# Reading an interface on a bacterial sugar-nucleotide isomerase

The target is dTDP-6-deoxy-3,4-keto-hexulose isomerase, a bacterial enzyme that acts on a sugar carried by a nucleotide. The binder is a minibinder of 66 residues. Structures and outcomes alike are computed here; nothing has been measured at the bench.

Target sequence: MIHPLSDVQSTQIGEGTKIWQFAVVLEGAVIGANCNINCHTFVENRVVIGDNVTIKSGVYLWDGVIIESDAFIGPCVTFVNNPFPRSKHYPEKHIGAKVCKGASIGANATIMGGIIVGEYAMVGAGSVVTKNVPPRALVVGVPAKVIGWLNEDGTKMRHDGSYYIGSDSSKWHVVNNNIEQL

Starting design: SNYEDYFTLDEFLFYANILVQEALDYLSGYDDDDLDFEADAYDENTLKMTVTTAKGKVFKFYATKQ

Modelled complex:
Amino acid sequence: MIHPLSDVQSTQIGEGTKIWQFAVVLEGAVIGANCNINCHTFVENRVVIGDNVTIKSGVYLWDGVIIESDAFIGPCVTFVNNPFPRSKHYPEKHIGAKVCKGASIGANATIMGGIIVGEYAMVGAGSVVTKNVPPRALVVGVPAKVIGWLNEDGTKMRHDGSYYIGSDSSKWHVVNNNIEQL
Amino acid sequence: SNYEDYFTLDEFLFYANILVQEALDYLSGYDDDDLDFEADAYDENTLKMTVTTAKGKVFKFYATKQ
Repeated sequence: MIHPLSDVQSTQIGEGTKIWQFAVVLEGAVIGANCNINCHTFVENRVVIGDNVTIKSGVYLWDGVIIESDAFIGPCVTFVNNPFPRSKHYPEKHIGAKVCKGASIGANATIMGGIIVGEYAMVGAGSVVTKNVPPRALVVGVPAKVIGWLNEDGTKMRHDGSYYIGSDSSKWHVVNNNIEQL
Repeated sequence: SNYEDYFTLDEFLFYANILVQEALDYLSGYDDDDLDFEADAYDENTLKMTVTTAKGKVFKFYATKQ
């Protein structure tokens, strides 16, 4: 369903996707199937959004941003794509972020340009992400720091003193800032 | 389970954010890339953050619900 009060210029929108009031989707943007694009959002010409993605209100996706399938983008999340902004200076290339499959970005988080948020990672609300977020990492703060590791369903793994323990009793360890199953 | 027995996700993230900032301030003499943070419930009202340095030194920080 594309709401009649939206401005949707793209024809590349997957089946079952809902686009709500006052969303703007520019020509050339790609949105997959079964997405929920909330009110007061902006999707620029070269943005690519996968399937089953939720974009909450007040999110503006600039050229260069890629949102993979199953991602959740909380309200008022800011993606930076111009590291050296100057009024009336228009860079030829913008460096956008990539939000990988199943990742979640909490409300009012800021994602710096060129950042990759890894699969099934979670960025806590209000965080400023200045470095790539490893897959399954839970990050919080300004600047954001890894404070734990997640199961795919978003629940936090317990640390038993030696290993991170998955919800299925699997054992995990961190190697080179990435969690790996033993 | 970790914090889920005592904290909503929003409460957990709120106190974890406070503890990250407190730890970074206290440990300002360390390269923050050499610090390993872990947060979990200490009890029904208290979040604990453990910070481990690259050399294995351990610091603990606590925040209590109000």

What does the target's site offer? Its strands supply nonpolar side chains, L138, V140, I147 and V174, along with K145 and Y164. The loops around them add M122, G124, A125, S127, G141, V142 and P143, and a charged stretch with K131, K156 and R158. A binder therefore meets greasy patches, tight glycine turns and positive charge side by side. The starting design has no pose that the model trusts, so its contacts cannot yet be read.

## The first helix and the loops beside it

Problem: Two mutations go into the starting design together, N2Q in the opening loop and A16Q in the first helix. Both put a longer polar side chain in place of a shorter one. What happens when the helix trades a small alanine for glutamine?

Solution: The pair is predicted to bind more weakly, and the starting design remains the current lead. Neither version has a trustworthy pose, so no contact explains the drop. The extra bulk and polarity at residue 16 may be unwelcome, but N2Q came along and the blame can't be divided.

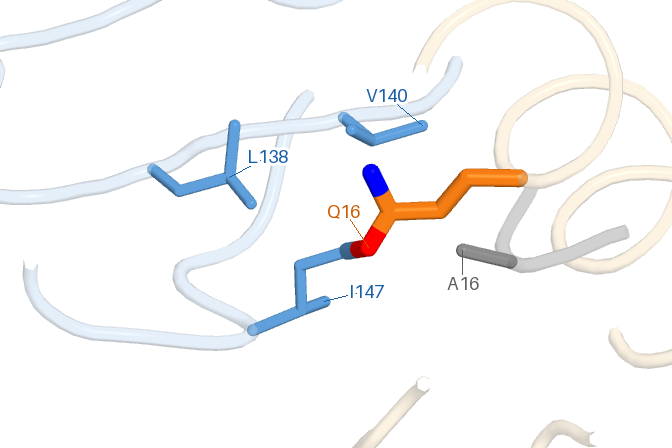
Close-up of A16Q, with the old side chain in gray, the new one in orange and the target's L138, V140 and I147 in blue. In every panel, a dashed line is a polar contact in that particular model; some don't hold up in repeat predictions, and the text doesn't count them.

Problem: The next step combines F12E, in the first helix, with D32E, in the loop that follows it. One mutation swaps an aromatic ring for a negative charge; the other keeps the charge and lengthens the side chain. Can the helix do without its ring?

Solution: Predicted affinity decreases, and the current lead stays. The poses are again too uncertain to show contacts. F12E is the more drastic chemical change, so losing a large nonpolar side chain is the likelier cause, though the step doesn't separate the two.

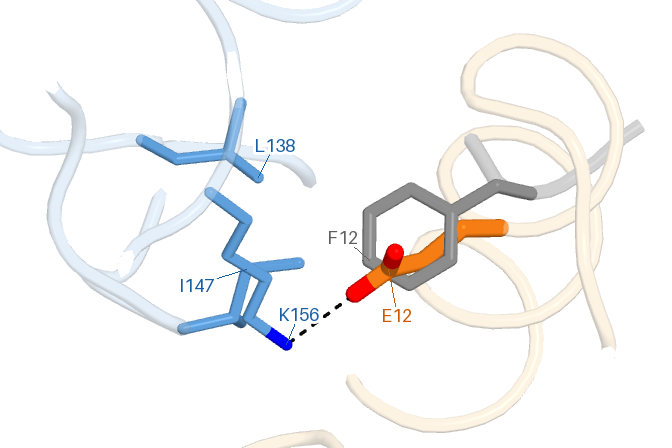
Close-up of F12E, with the target's L138, I147 and K156.

Problem: Now D32P and E38D are tried together. The first removes a charge from the loop and brings in a rigid proline; the second shortens an acid on the first strand but keeps its charge. Does either matter?

Solution: The modelled interface holds about level, so the current lead is kept. With no dependable pose before or after, the contacts are silent. Two small effects, or two that cancel, would look the same.

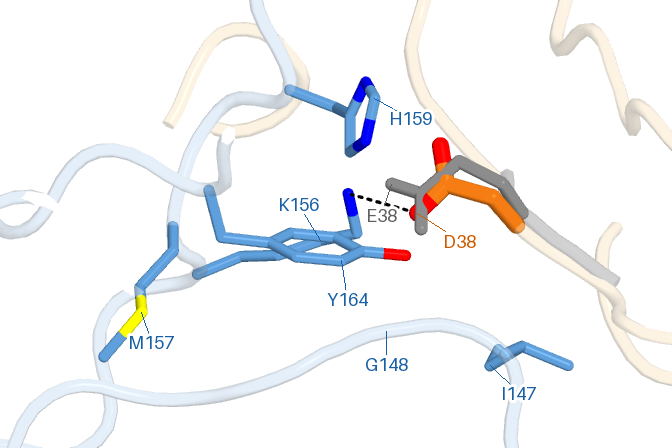
Close-up of E38D, with the target's I147, G148, K156, M157, H159 and Y164.

Problem: N17H is a single mutation in the first helix. Histidine is larger than asparagine and carries an aromatic ring, yet it can still form hydrogen bonds. Is that a useful exchange?

Solution: On this background, N17H is expected to reduce affinity, and the current lead is unchanged. Neither pose is reliable enough to say what residue 17 touches, so the result has no structural explanation. It tells us about histidine in this design only, not about histidine here in general.

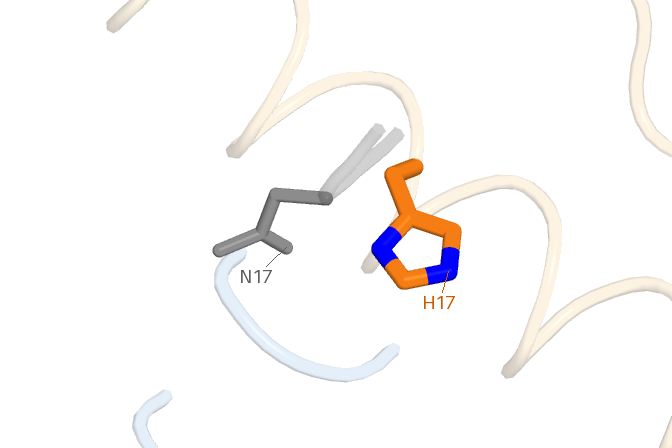
Close-up of N17H, with the old binder laid onto the new pose and no target residue near enough to be drawn.

## The first strand and the helix that faces the target

Problem: N2D places a negative charge in the opening loop, while F37Y adds a hydroxyl to an aromatic ring on the first strand. What might the two do together?

Solution: The modelled interface improves, and the double mutant becomes the current lead. Contacts can now be read: the binder's Y37 lies against the target's K145 and I147, while D2 makes only a slight contact with R158. A broad ring plausibly suits that mix of lysine and isoleucine. The old F37 had a ring too, however, and its contacts were never clear, so the hydroxyl can't be given the credit.

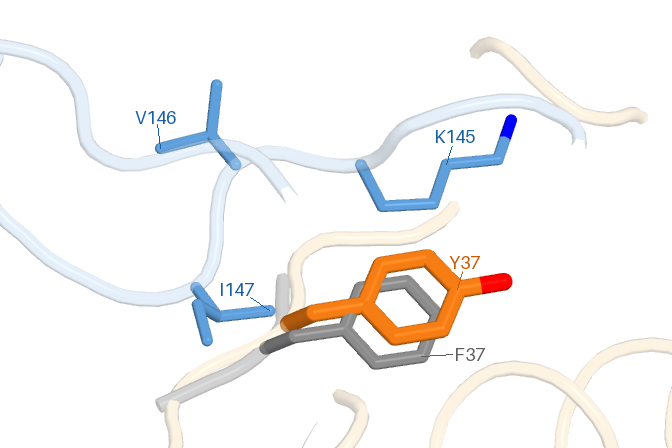
Close-up of F37Y, with the target's K145, V146 and I147.

Problem: N17H returns, this time on the new lead and in company with E38D. Both have been met before, on a different background. Should we expect the same answers?

Solution: This time the pair is predicted to bind more tightly and becomes the current lead. N17 rested on V140; H17 covers V140 and G141, and its side chain also hydrogen-bonds to the backbone of A125. On the strand, E38 had a salt bridge with K156 and a hydrogen bond to Y164, of which D38 keeps the salt bridge. L9 also loses its contact with M122. The larger histidine, with its wider reach, may outweigh those losses, but the mutations arrived together.

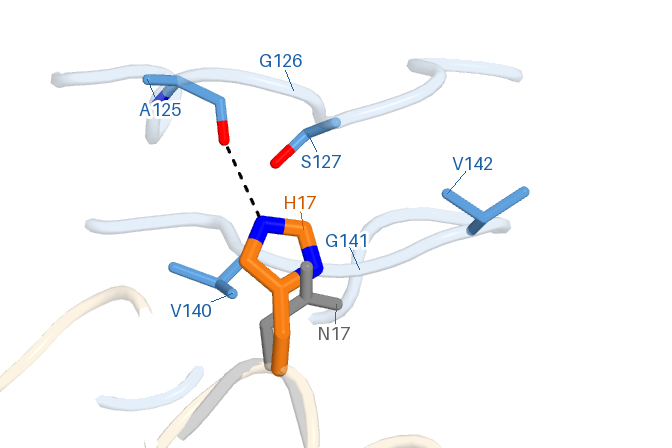
Close-up of N17H, with the target's A125, G126, S127, V140, G141 and V142.

## The opening loop, the helix and the strand centre

Problem: E4L replaces an acid with a nonpolar side chain in the opening loop, and L13F enlarges a nonpolar side chain in the first helix. Is more greasy surface what this site asks for?

Solution: The double mutant is predicted to bind far more weakly, and the current lead stands. In the lead, E4's side chain hydrogen-bonds to the backbone of K156, and L13 sits against G124. The variant has no trustworthy pose. Leucine cannot replace E4's hydrogen bond, and phenylalanine may be too big beside G124; either could be at fault.

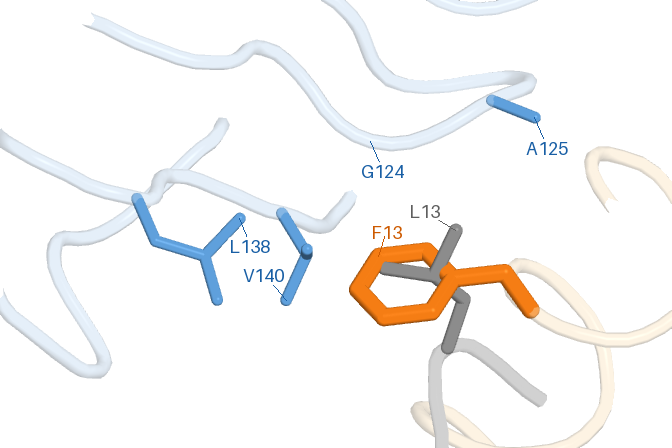
Close-up of L13F, with the target's G124, A125, L138 and V140.

Problem: A39V is a lone mutation in the first strand. It adds just two carbons to a small nonpolar side chain. How much can so modest a change do?

Solution: A great deal: predicted affinity decreases sharply, and the current lead is retained. A39 lies against I147, shares a backbone-to-backbone hydrogen bond with it, and makes another backbone hydrogen bond to K156. With valine the model loses its reliable pose. Valine has the same backbone groups, so the likely trouble is its added bulk where the two chains run close.

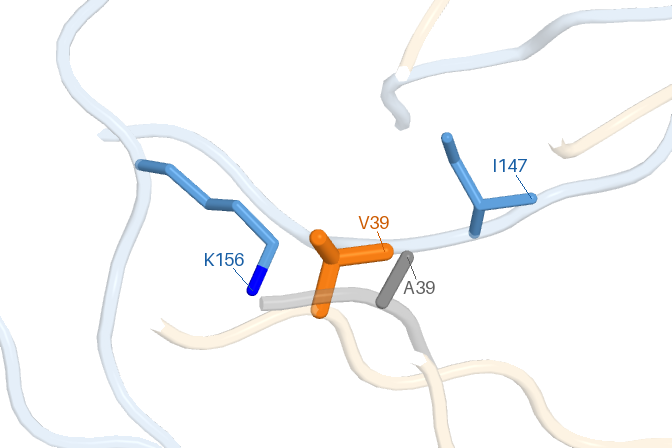
Close-up of A39V, with the variant laid onto the earlier design's pose and the target's I147 and K156.

Problem: D2N takes the charge back out of the opening loop, returning residue 2 to the starting asparagine. Opposite charges attract, and R158 is nearby. Is the acid worth keeping?

Solution: D2N alone is predicted to bind more tightly, and it becomes the current lead. D2 had only a slight contact with R158, and N2 has no steady one. Elsewhere, V20 and L24 gain contact with K145 and Q21 with V142, while H17 loses its hydrogen bond to A125. Residue 2's own contacts don't explain the gain, which may come from this small resettling of the helix.

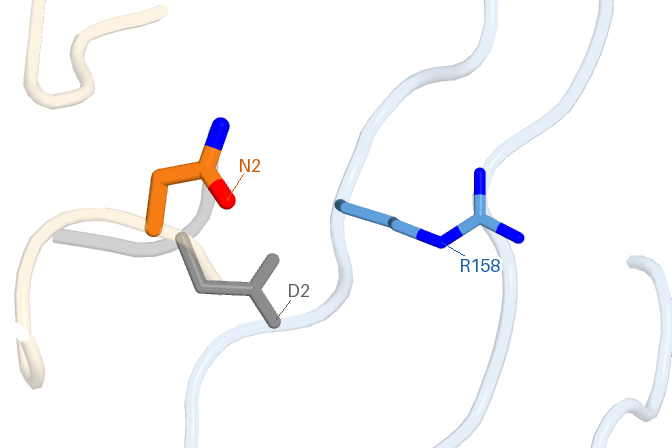
Close-up of D2N, with the target's R158.

## The helix core and the strand rim

Problem: Methionine goes in twice, as F12M in the first helix and D38M on the first strand. One mutation trades a ring for a flexible chain, the other a charge for a nonpolar side chain. Can methionine serve in both places?

Solution: The modelled interface deteriorates badly, and the current lead stays. F12 touched L138, I147 and K156; M12 keeps only L138. D38 had a salt bridge with K156; M38 leans on H159 and Y164 instead. H17 regains its bond to A125, but S1, Q21 and L24 each lose a contact. Methionine can't offer K156 a charge or fill space as a ring does, though the step can't say which loss weighs more.

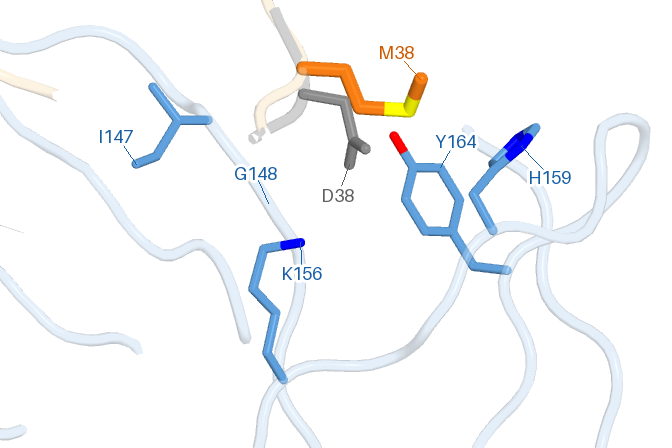
Close-up of D38M, with the target's I147, G148, K156, H159 and Y164.

Problem: L13V trims a nonpolar side chain in the first helix, and D36Q swaps a charge for a neutral polar group on the first strand. Does smaller and less charged help?

Solution: The pair is expected to enhance affinity and becomes the current lead. V13 still meets G124, as L13 did. Residue 36 stays marginal, moving from a light touch on Y164 to one on V174. H17 recovers its hydrogen bond to the backbone of A125 and reaches S127, while S1, Q21 and M49 each lose a contact. A slimmer side chain may fit well beside glycine, but D36Q shares any credit.

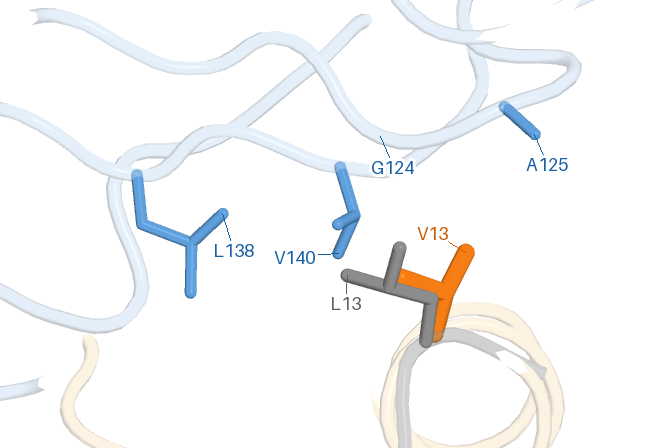
Close-up of L13V, with the target's G124, A125, L138 and V140.

## The strand centre again, and positions without steady contacts

Problem: A39V is tried once more, now with E11Q, which removes a charge from the first helix. Could the newer background tolerate valine?

Solution: The double mutant is predicted to bind far more weakly, and the current lead is kept. E11 had no steady contact with the target, whereas A39 still held I147 and K156 through its backbone. The reliable pose disappears. Valine's bulk is the natural suspect, since A39V alone did the same earlier, but E11Q's share is unknown.

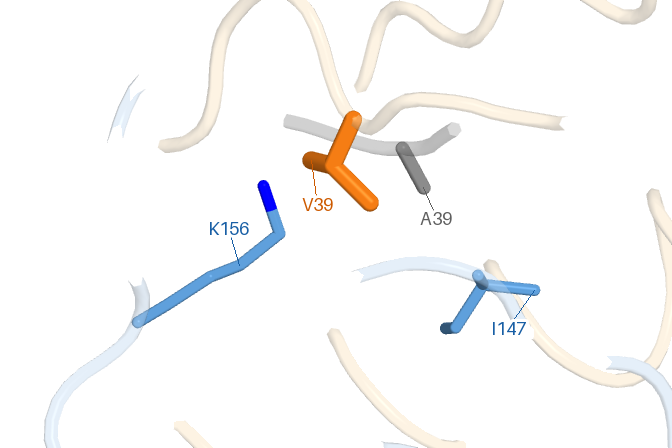
Close-up of A39V, with the variant laid onto the earlier design's pose and the target's I147 and K156.

Problem: The same valine now comes with G29D, which puts a charged side chain on a loop glycine. Does this partner alter the picture?

Solution: Predicted affinity again drops steeply, leaving the current lead in place. G29 made no steady contact, so the loss that can be seen is once more A39's backbone bonding and its fit against I147. Added bulk at residue 39 remains the simplest reading; G29D may or may not contribute.

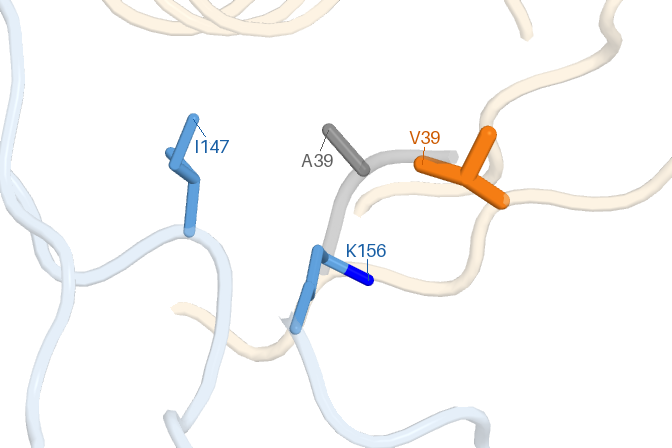
Close-up of A39V, with the variant laid onto the earlier design's pose and the target's I147 and K156.

Problem: E11Q meets K60Y, which exchanges a charged lysine for an aromatic ring on the third strand. Neither residue has a steady contact with the target. Are such positions free to change?

Solution: Apparently not: the pair is expected to reduce affinity greatly, and the current lead stays. The reliable pose is gone, and the old contacts offer no reason. The harm may lie within the binder itself, but that is a guess.

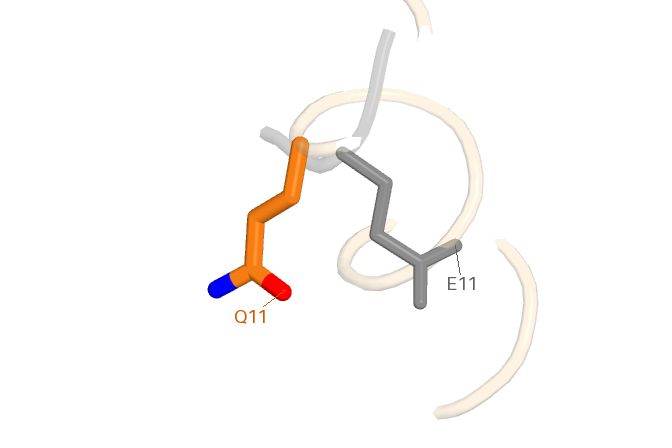
Close-up of E11Q, with no target residue near enough to be drawn.

Problem: K60Y is paired instead with G29D. What does a change of partner reveal?

Solution: The modelled interface again deteriorates severely, and the current lead survives. Neither original residue had a steady contact, so the interface cannot explain the loss. K60Y is common to both failures, which raises suspicion without proving it, since it was never tried alone.

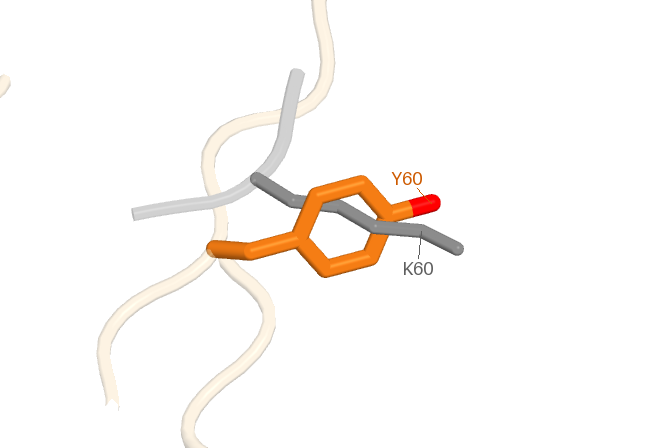
Close-up of K60Y, with the variant laid onto the earlier design's pose and no target residue near enough to be drawn.

The overall best is therefore the design that carries N17H, L13V, D36Q, F37Y and E38D, with N2 restored. It is predicted to bind far more tightly than the starting design, in a pose the model now trusts.

Final design: SNYEDYFTLDEFVFYAHILVQEALDYLSGYDDDDLQYDADAYDENTLKMTVTTAKGKVFKFYATKQ

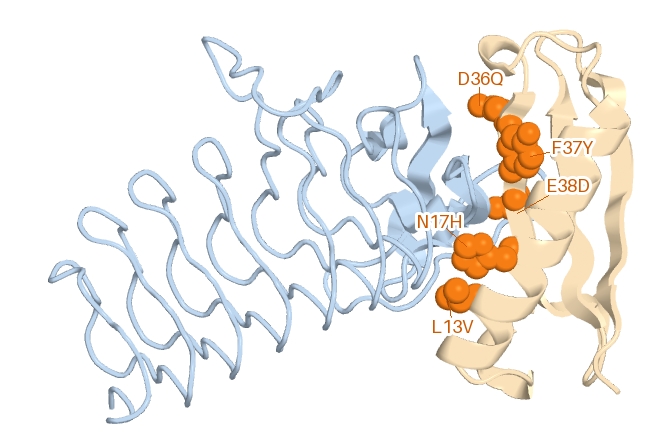
The whole final complex, with the target in pale blue, the binder in pale orange and the side chains that differ from the start as orange spheres.

## What this target wants from a binder

The predictions favor a nonpolar helix face. F12 covers L138 and I147, and an aromatic looks best there: glutamate and methionine both fared worse, each with a partner mutation. Beside G124, V13 is favored over a bulkier phenylalanine, again with partners involved. A16, against V140, is best left small. H17 adds a side-chain hydrogen bond to the backbone of A125, though its benefit appeared only on a later background.

On the first strand, the clearest lesson is A39: keep it small, so that its backbone can pair with I147 and K156. Y37 suits K145 and I147. An acid at residue 38 is favored over methionine, and D40 forms a salt bridge with K156. In the loop before the strand, D32 and D33 face K131 and K145, a sensible match of charge that these steps never tested on a readable pose.

What should be avoided? Valine at 39 above all, then charge or lost bulk at 12. A charge near R158 is no sure gain, since N2 is predicted to do better than D2. And E11, G29 and K60 deserve caution: lacking a steady contact with the target doesn't make a residue free to change.